The binder, an antibody Fv, covered a patch of helices, strands and loops on a DsrE family protein, where acidic side chains lay among serines, threonines and a few hydrophobic groups. Every structure and outcome described here was computed, and none was measured in an experiment.

Target sequence: MSGTADSDVDSLGIVLETADPERAWNAFRLGITALEDGKDVSVFLLGEGVEAEEITDHDEFDVRARMEAFDEAGGQLLACGTCLEIRNSEGSDVCPVSTMSDLLDVVTTSDRVLTIG

Starting design: VH: DVQLQESGPSLVKPSQTLSLTCSVTGDSIEYEAWSWIRKFPGNRLEYMGYVDEDGLTYYNPSLKSRISITRDTSKNQYYLDLNSVTTEDTATYYCANYRGIYWGQGTLVTVSA VL: DIVLTQSPATLSVTPGNSVSLSCRASQSIQKRLHWYQQKSHESPRLLIKYAKILLSGIPSRFSGSGSGTDFTLSINSVETEDFGMYFCQQAFQKPHTFGGGTKLEIK

In silico complex, binder last:
């Protein structure tokens, strides 16, 4: 009861389709803010978005650091396995490989879904 | 209606490979993910792994690369191989779709000398 | 791995009475918790997905609640067909893990 935000939105799904440093960084900033507001948040990396965790040295947009903070805050982080395989990438321990069924679950069970492309 | 049926040997000797087939009728396996789950004596359930809609696999680390899951979309079947079994692998093995809606009846596999 | 602890291990009930079964997770799993029923000599049957969503064809006397680490399956007015094992499963982090089960038996 206490600490509950407005009753209409308790969960947020974010589908990240870009490796643009600022856009990916903002996706995780929103995710962390939503987790701190008491919402459940899932981020699914799709297409080019699976490359976002490699953004580590950007002066203003350290995406990897925000991903780790998102994970530590209790967020669910998922990555398209096929998208990684196409790019000859093994993924990482921060963002486990996932399926289209997992994406479908995120999309159909989140109160709000947005894509950042 | 979708139905799943496990088949394979009910008795396997230690150090051998346990091999099971899941036959699926009523829908194509091609565009979904499919799982193997086992239930040990004493009612402990373990998620073993899956093969997904693109043929990619996930395996529970507890099985330490002893496990292989494959599929054959032309036969509408998917398969479990568990290598180097011991008596601790004695369990009822279930095939199920990834979402857990459809399950086979389960097949008891006993590992005994 | 995320550990799910179910309690009680056994719950004896007279048909017509209501019960609650507990599942506790070792860390937050949001609402990514499913409930299965398994009767003797049957395969598991999914009752509730995502903590509170009742599957089609499951009687409305079943309901689920909770989020984070504490989850409850409630059965309002238990019927004789409800006796059996109940398992929770988390789908937040792989490997997806199961609780040890609660046996619901006739008193």

Residues are numbered sequentially along each chain, not by an antibody scheme. Binder residues are marked heavy or light, and unmarked residues belong to the target.

At the start, heavy CDR2 lay over Thr82, Glu85, Thr99 and Met100, while heavy CDR3 met Ser101, Asp102 and Asp105. The light chain spread from Asp40 across Gln76 to Thr109. Each round mutated the best design so far, called the template.

## Round 1

Think of heavy D52R, L56P and Y98W as a large downgrade to predicted binding. In the template, heavy Asp52 rested on Thr99, heavy Leu56 covered Gly81, Thr82 and Glu85, and heavy Tyr98 hydrogen-bonded to Asp102. The variant could not be placed reliably, so crowding by the larger side chains and strain from proline remained guesses.

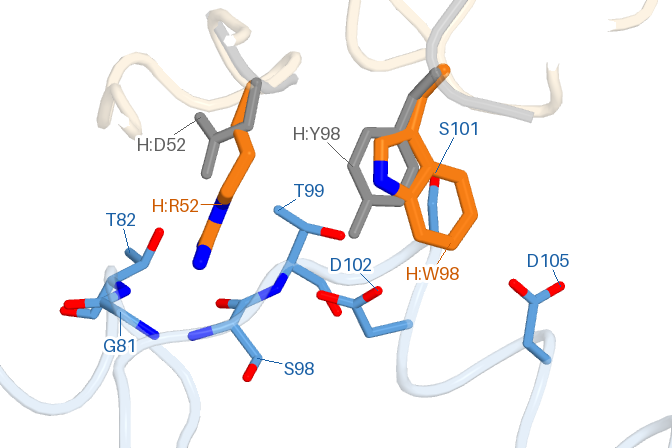
Heavy Y98W and D52R are laid onto the template's pose near Thr82, Thr99 and Asp102, with old side chains gray, new ones orange and target residues blue. Here and below, any dashes link polar atoms that lie close in one sampled model; the discussion ignores those that don't recur across predictions.

## Round 2

Next came light R32S, which left predicted binding about the same. Light Arg32 had hydrogen-bonded to Ser42, Gln76 and Thr109, whereas serine only grazed Gln76. Those bonds apparently added little, as can happen when water is an equally good partner. The template kept its arginine.

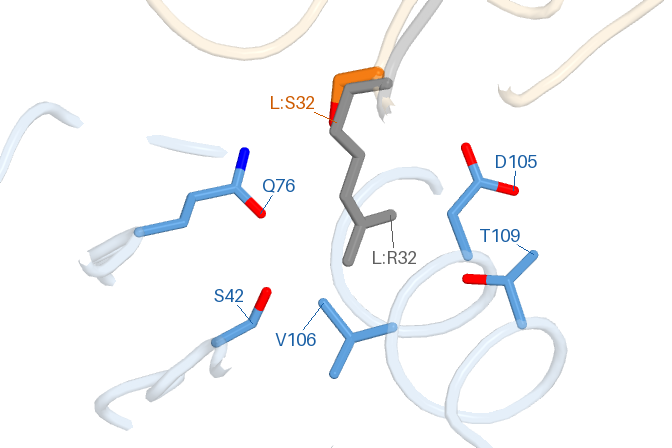
Light R32S is shown with Ser42, Gln76 and Thr109.

## Round 3

Relative to the template, heavy Y98M and R99S with light Y50N weakened the modelled association. Methionine stayed against Ser101 but lost Asp102, and serine gave up the salt bridge to Asp105. Asparagine kept a hydrogen bond to Asp105 without the ring's packing. Light Arg32 picked up a bridge to Asp105, seemingly too little to repay these losses.

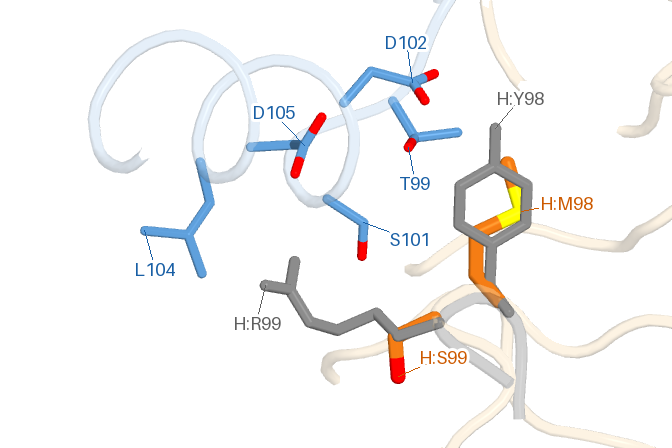
Heavy Y98M and R99S are shown with Ser101, Asp102 and Asp105.

## Round 4

For heavy Y98R, the computed verdict was an impaired binder. Tyrosine had lain against Ser101 and Asp102 and hydrogen-bonded to the latter, while arginine offered only a salt bridge to Asp102. This suggested that the ring's fit was worth more here than a complementary charge.

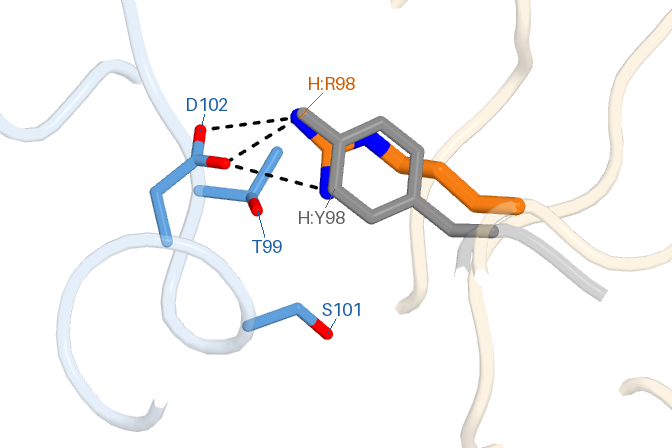
Heavy Y98R is shown with Thr99, Ser101 and Asp102.

## Round 5

The predicted outcome of light I29V, Q30K and K31R was a more stable complex. Light Gln30 had touched Asp40 and bonded to the backbone of Val41 and Gly74. Lysine instead formed a salt bridge with Asp71, lay along Gly74 and Gly75, and bonded to the Gly75 backbone. Light Arg31 kept the bridge to Asp40 and added packing, while light position 29 made no lasting contact either way.

The pose also shifted, and heavy Glu53 gained hydrogen bonds to Ser101. The new charge pair plausibly helped, although no mutation was tested alone. All three entered the template.

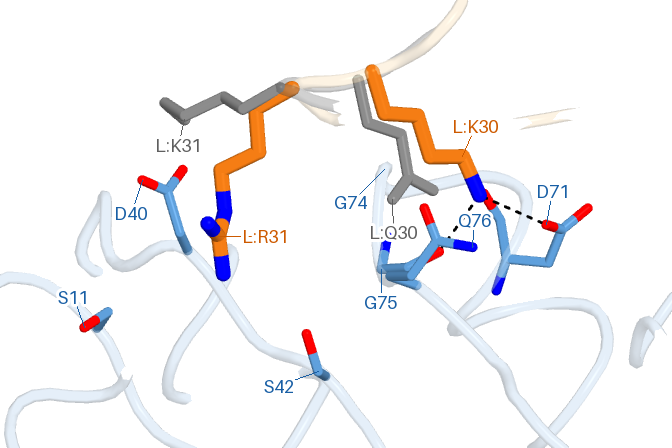
Light Q30K and K31R are shown near Asp40, Asp71 and Gly75, with the old binder laid onto the new pose.

## Round 6

Think of light Y50W as an upgrade to predicted binding. This CDR2 tyrosine had hydrogen-bonded to Asp105 and leaned on it and Thr109. Tryptophan settled against Gln76 and Val106, where its larger ring probably buried more nonpolar surface. It was carried forward.

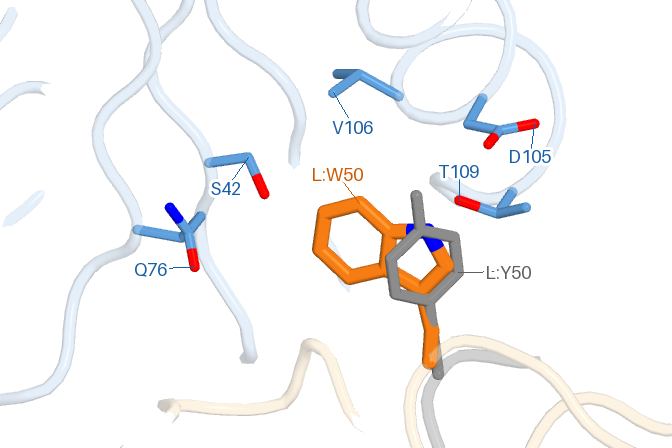
Light Y50W is shown with Gln76, Asp105, Val106 and Thr109.

## Round 7

Consider heavy L56R and R99H with light Q93Y, which together hurt predicted binding. Heavy Arg56 added a hydrogen bond to Thr82 and a salt bridge to Glu85, and light Tyr93 merely brushed target Asp93. Heavy His99, however, lost Leu104 and reduced the Asp105 salt bridge to a hydrogen bond. Histidine is shorter than arginine and mostly neutral, so that loss may have outweighed the gains.

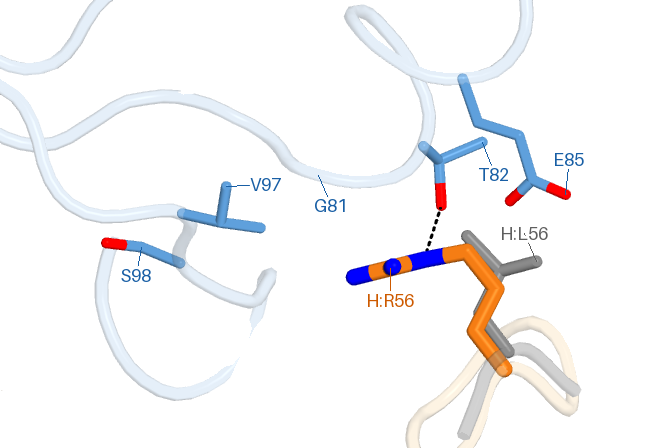
Heavy L56R is shown with Gly81, Thr82 and Glu85.

## Round 8

Relative to the template, heavy D52N and L56I with light K30Q greatly weakened the modelled association. Heavy Asn52 exchanged contact with Thr99 for a hydrogen bond to Thr82, and heavy Ile56 kept Glu85 but lost Thr82. Light Gln30 gave up the Asp71 bridge and returned to its original partners. The pose shifted and heavy Glu53 let go of Ser101, so the variant appeared to undo much of round 5.

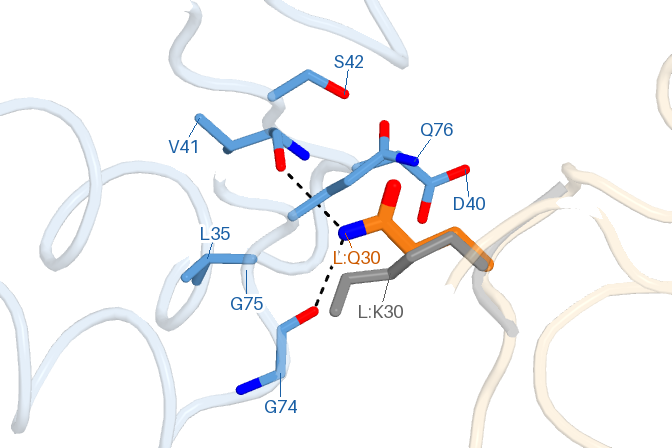
Light K30Q is shown near Asp40, Val41 and Gly74, with the old binder laid onto the new pose.

## Round 9

For heavy D52N and I101S with light K94H, the computed verdict was an improved binder. Heavy Asn52 again traded Thr99 for a hydrogen bond to Thr82. Light His94 lost the lysine's bond to the Val97 backbone, and heavy position 101 had no stable contact before or after. Removing a negative charge near an acidic surface may have helped, but heavy D52N had also been part of round 8 and could not be credited alone.

Elsewhere, heavy Tyr58 reached Val97 and heavy Tyr98 reached Thr99, while light Arg31 lost its bridge to Asp40. All three mutations joined the template.

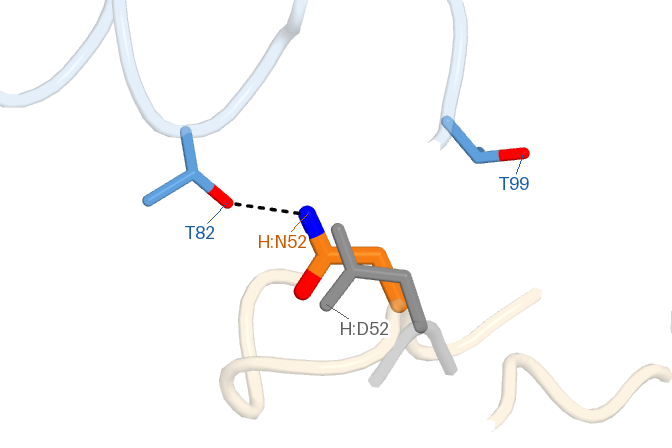
Heavy D52N is shown with Thr82 and Thr99.

## Round 10

The predicted outcome of heavy Y50F and L56D with light R31K was a less stable complex. Heavy Phe50 still rested on Thr99, and light Lys31 swapped a bond to Ser42 for an Asp40 bridge and a backbone bond to Gln76. Heavy Asp56 was the likeliest cause, since it replaced leucine's packing against Thr82 and Glu85 with a negative charge beside that glutamate.

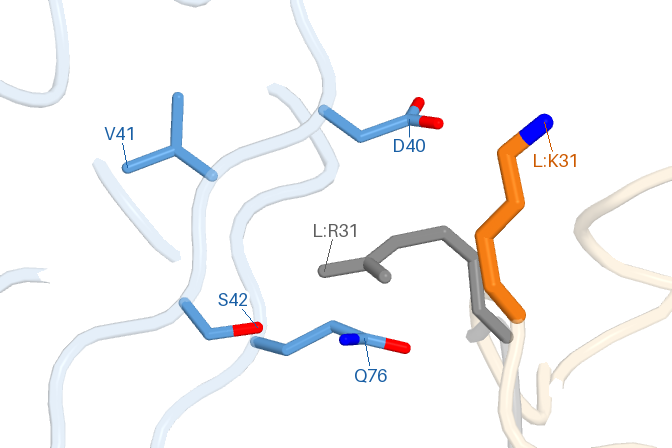
Light R31K is shown with Asp40, Ser42 and Gln76.

## Round 11

Think of heavy L56G and Y58K with light K30S as a severe downgrade to expected binding. The heavy mutations removed packing against Thr82, Glu85 and Val97. Light Ser30 only skimmed Gly74 and Gln76, without the lysine's Asp71 bridge or backbone bonds. Heavy Asn52 and heavy Glu53 also lost hydrogen bonds, suggesting that both chains had loosened at once.

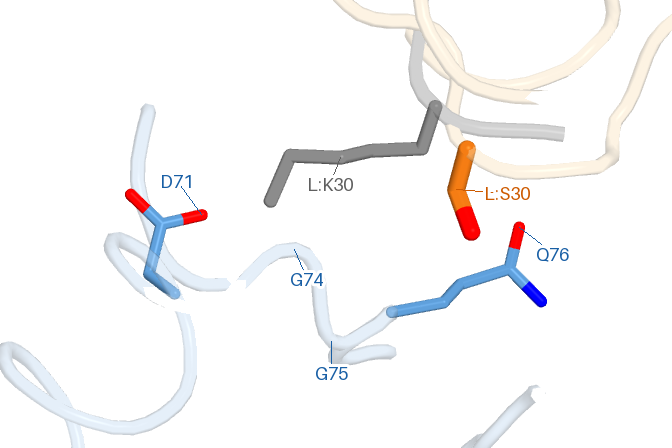
Light K30S is shown with Asp71, Gly74, Gly75 and Gln76.

## Round 12

Then came heavy Y50Q with light K30S and R32S, which badly hurt predicted binding. Heavy Gln50 hardly reached Thr99, and light Ser30 held Asp71 by a hydrogen bond alone. Light Ser32 lost the Gln76 packing and Asp102 bridge that arginine made in this template. Light R32S had been neutral in round 2, so either its companions or the arginine's new role could explain the difference.

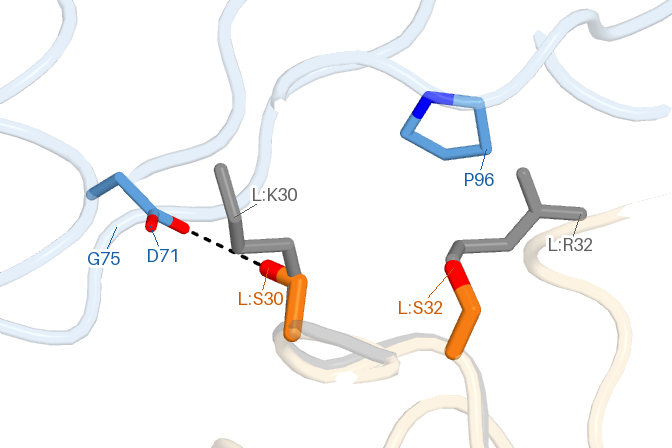
Light K30S and R32S are shown near Asp71, Gly75 and Pro96, with the old binder laid onto the new pose.

## Round 13

Relative to the template, light F92L weakened the modelled association. The CDR3 phenylalanine had rested against Pro96, which leucine scarcely reached. Aromatic faces pair well with proline rings, and losing that fit probably mattered. Light Arg31 regained its Asp40 bridge, but hydrogen bonds from heavy Glu53 to Ser101 and from light Trp50 to Asp105, both present in this template, disappeared.

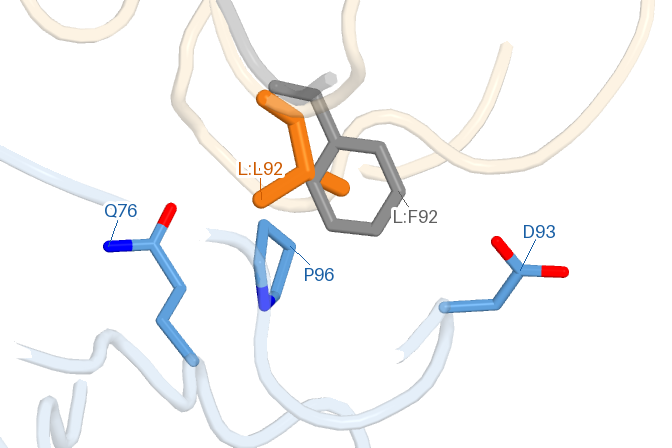
Light F92L is shown with Gln76, Asp93 and Pro96.

## Round 14

For heavy D54W and Y98A with light R32L, the computed verdict was a greatly impaired binder. Heavy Trp54 touched Thr82 and Ile86 but lost the hydrogen bond to Thr82. Heavy Ala98 abandoned Thr99, Ser101 and Asp102, and light Leu32 kept Gln76 without bridging to Asp102. Heavy Glu53 also came away from Met100. Stripping Asp102 of these partners was a plausible part of the cost.

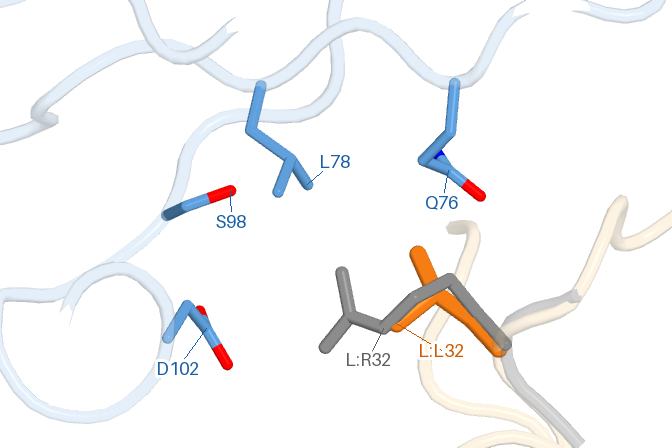
Light R32L is shown with Gln76, Leu78 and Asp102.

## Round 15

The predicted outcome of light F92I was a destabilized complex. Like leucine, isoleucine made only glancing contact with Pro96, and the same bonds to Ser101 and Asp105 vanished despite polar gains elsewhere. Together, these single mutations implied that hydrophobicity was not enough, and that the ring's reach or flat shape counted.

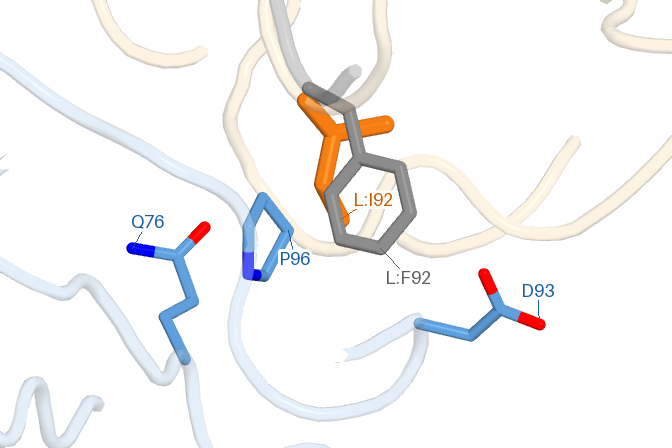
Light F92I is shown with Gln76, Asp93 and Pro96.

## Round 16

Think of heavy E53K as a large downgrade to predicted binding. Glutamate had nestled against Met100 and hydrogen-bonded to the Met100 and Ser101 backbone and the Ser101 hydroxyl. No trustworthy pose emerged for the variant. A carboxylate can accept bonds from backbone amides and lysine's amine cannot, so the mutation probably removed an anchor.

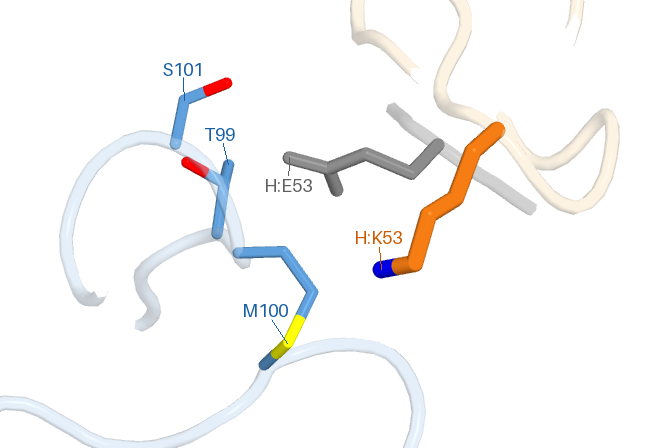
Heavy E53K is laid onto the template's pose beside Thr99, Met100 and Ser101.

## Round 17

Consider heavy D54N and Y58H with light K52I, which sharply reduced predicted binding. Heavy Asn54 still touched Thr82 but no longer bonded to it, and heavy His58 stayed on Val97. Light Ile52 lost the lysine's salt bridge to Asp40, although light Arg31 gained one. These modest local changes did not readily explain so large a drop, but the loss of heavy Glu53's bonds to Ser101 may have contributed.

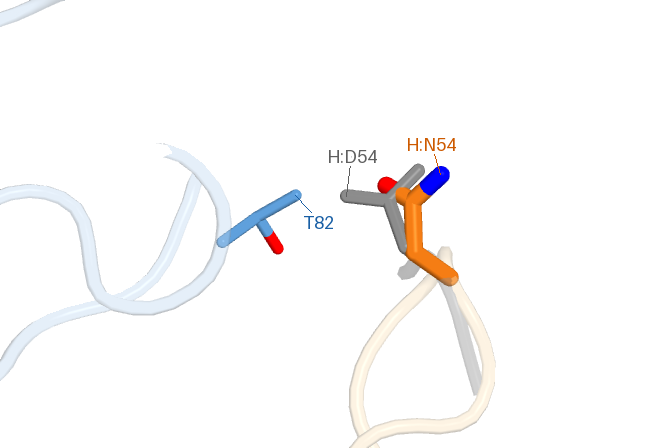
Heavy D54N is shown with Thr82.

## Round 18

Relative to the template, heavy Y98F and R99S with light W50Y greatly weakened the modelled association. Heavy Phe98 preserved the packing but lacked the hydroxyl that bonded to Asp102. Heavy Ser99 lost Ser101, Leu104 and the Asp105 bridge, while light Tyr50 kept Asp105 but surrendered Gln76, Leu78 and Val106. The losses probably compounded, and the template stood.

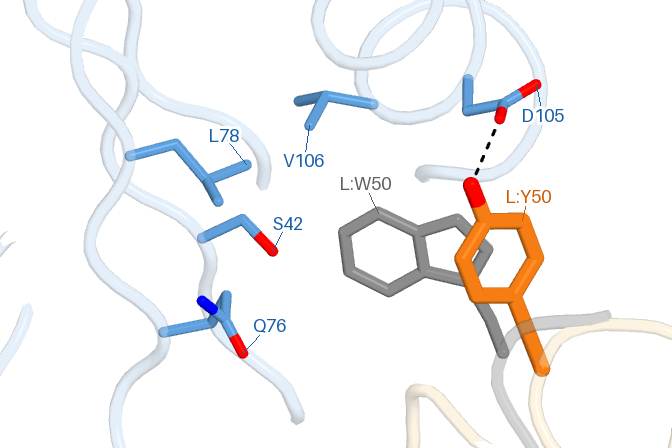
Light W50Y is shown with Gln76, Leu78, Asp105 and Val106.

## The resulting design

The best design was the template from round 9, carrying heavy D52N and I101S with light I29V, Q30K, K31R, Y50W and K94H. It was predicted to bind far better than the starting design, with a confidently modelled interface.

Final design: VH: DVQLQESGPSLVKPSQTLSLTCSVTGDSIEYEAWSWIRKFPGNRLEYMGYVNEDGLTYYNPSLKSRISITRDTSKNQYYLDLNSVTTEDTATYYCANYRGSYWGQGTLVTVSA VL: DIVLTQSPATLSVTPGNSVSLSCRASQSVKRRLHWYQQKSHESPRLLIKWAKILLSGIPSRFSGSGSGTDFTLSINSVETEDFGMYFCQQAFQHPHTFGGGTKLEIK

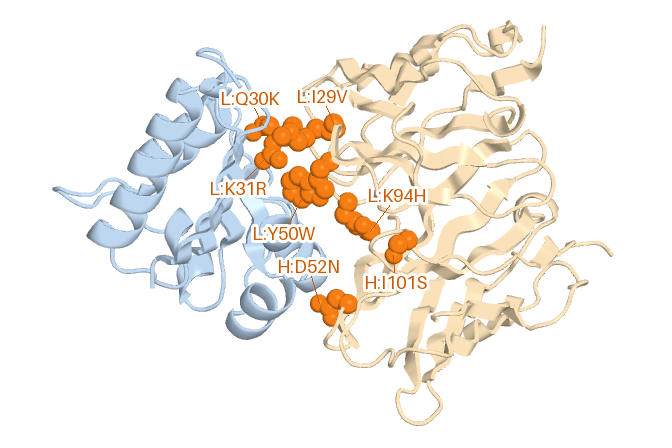
The whole final complex is shown with the target pale blue, the binder pale orange and the side chains that differ from the start as orange spheres.

The predictions favored long, positive side chains placed against particular target acids: light Lys30 at Asp71 and heavy Arg99 at Asp105, with light Arg32 at Asp102 and light Lys52 at Asp40. That support came from grouped mutations. Single mutations gave firmer evidence for heavy Glu53 at the Met100 and Ser101 backbone, and for aromatic rings: heavy Tyr98 over Ser101 and Asp102, light Trp50 against Gln76 and Val106, and light Phe92 on Pro96. Around Thr82, the favored design used heavy Asn52 and heavy Asp54 for hydrogen bonds and heavy Leu56 for packing.

The predictions disfavored shrinking those rings, shortening the side chains that reached Asp71 and Asp105, and probably placing an acid beside Glu85. They also argued against adding positive charge indiscriminately: even on this acidic surface, it lowered predicted binding when it displaced a well-fitted tyrosine or a glutamate that held the target's backbone.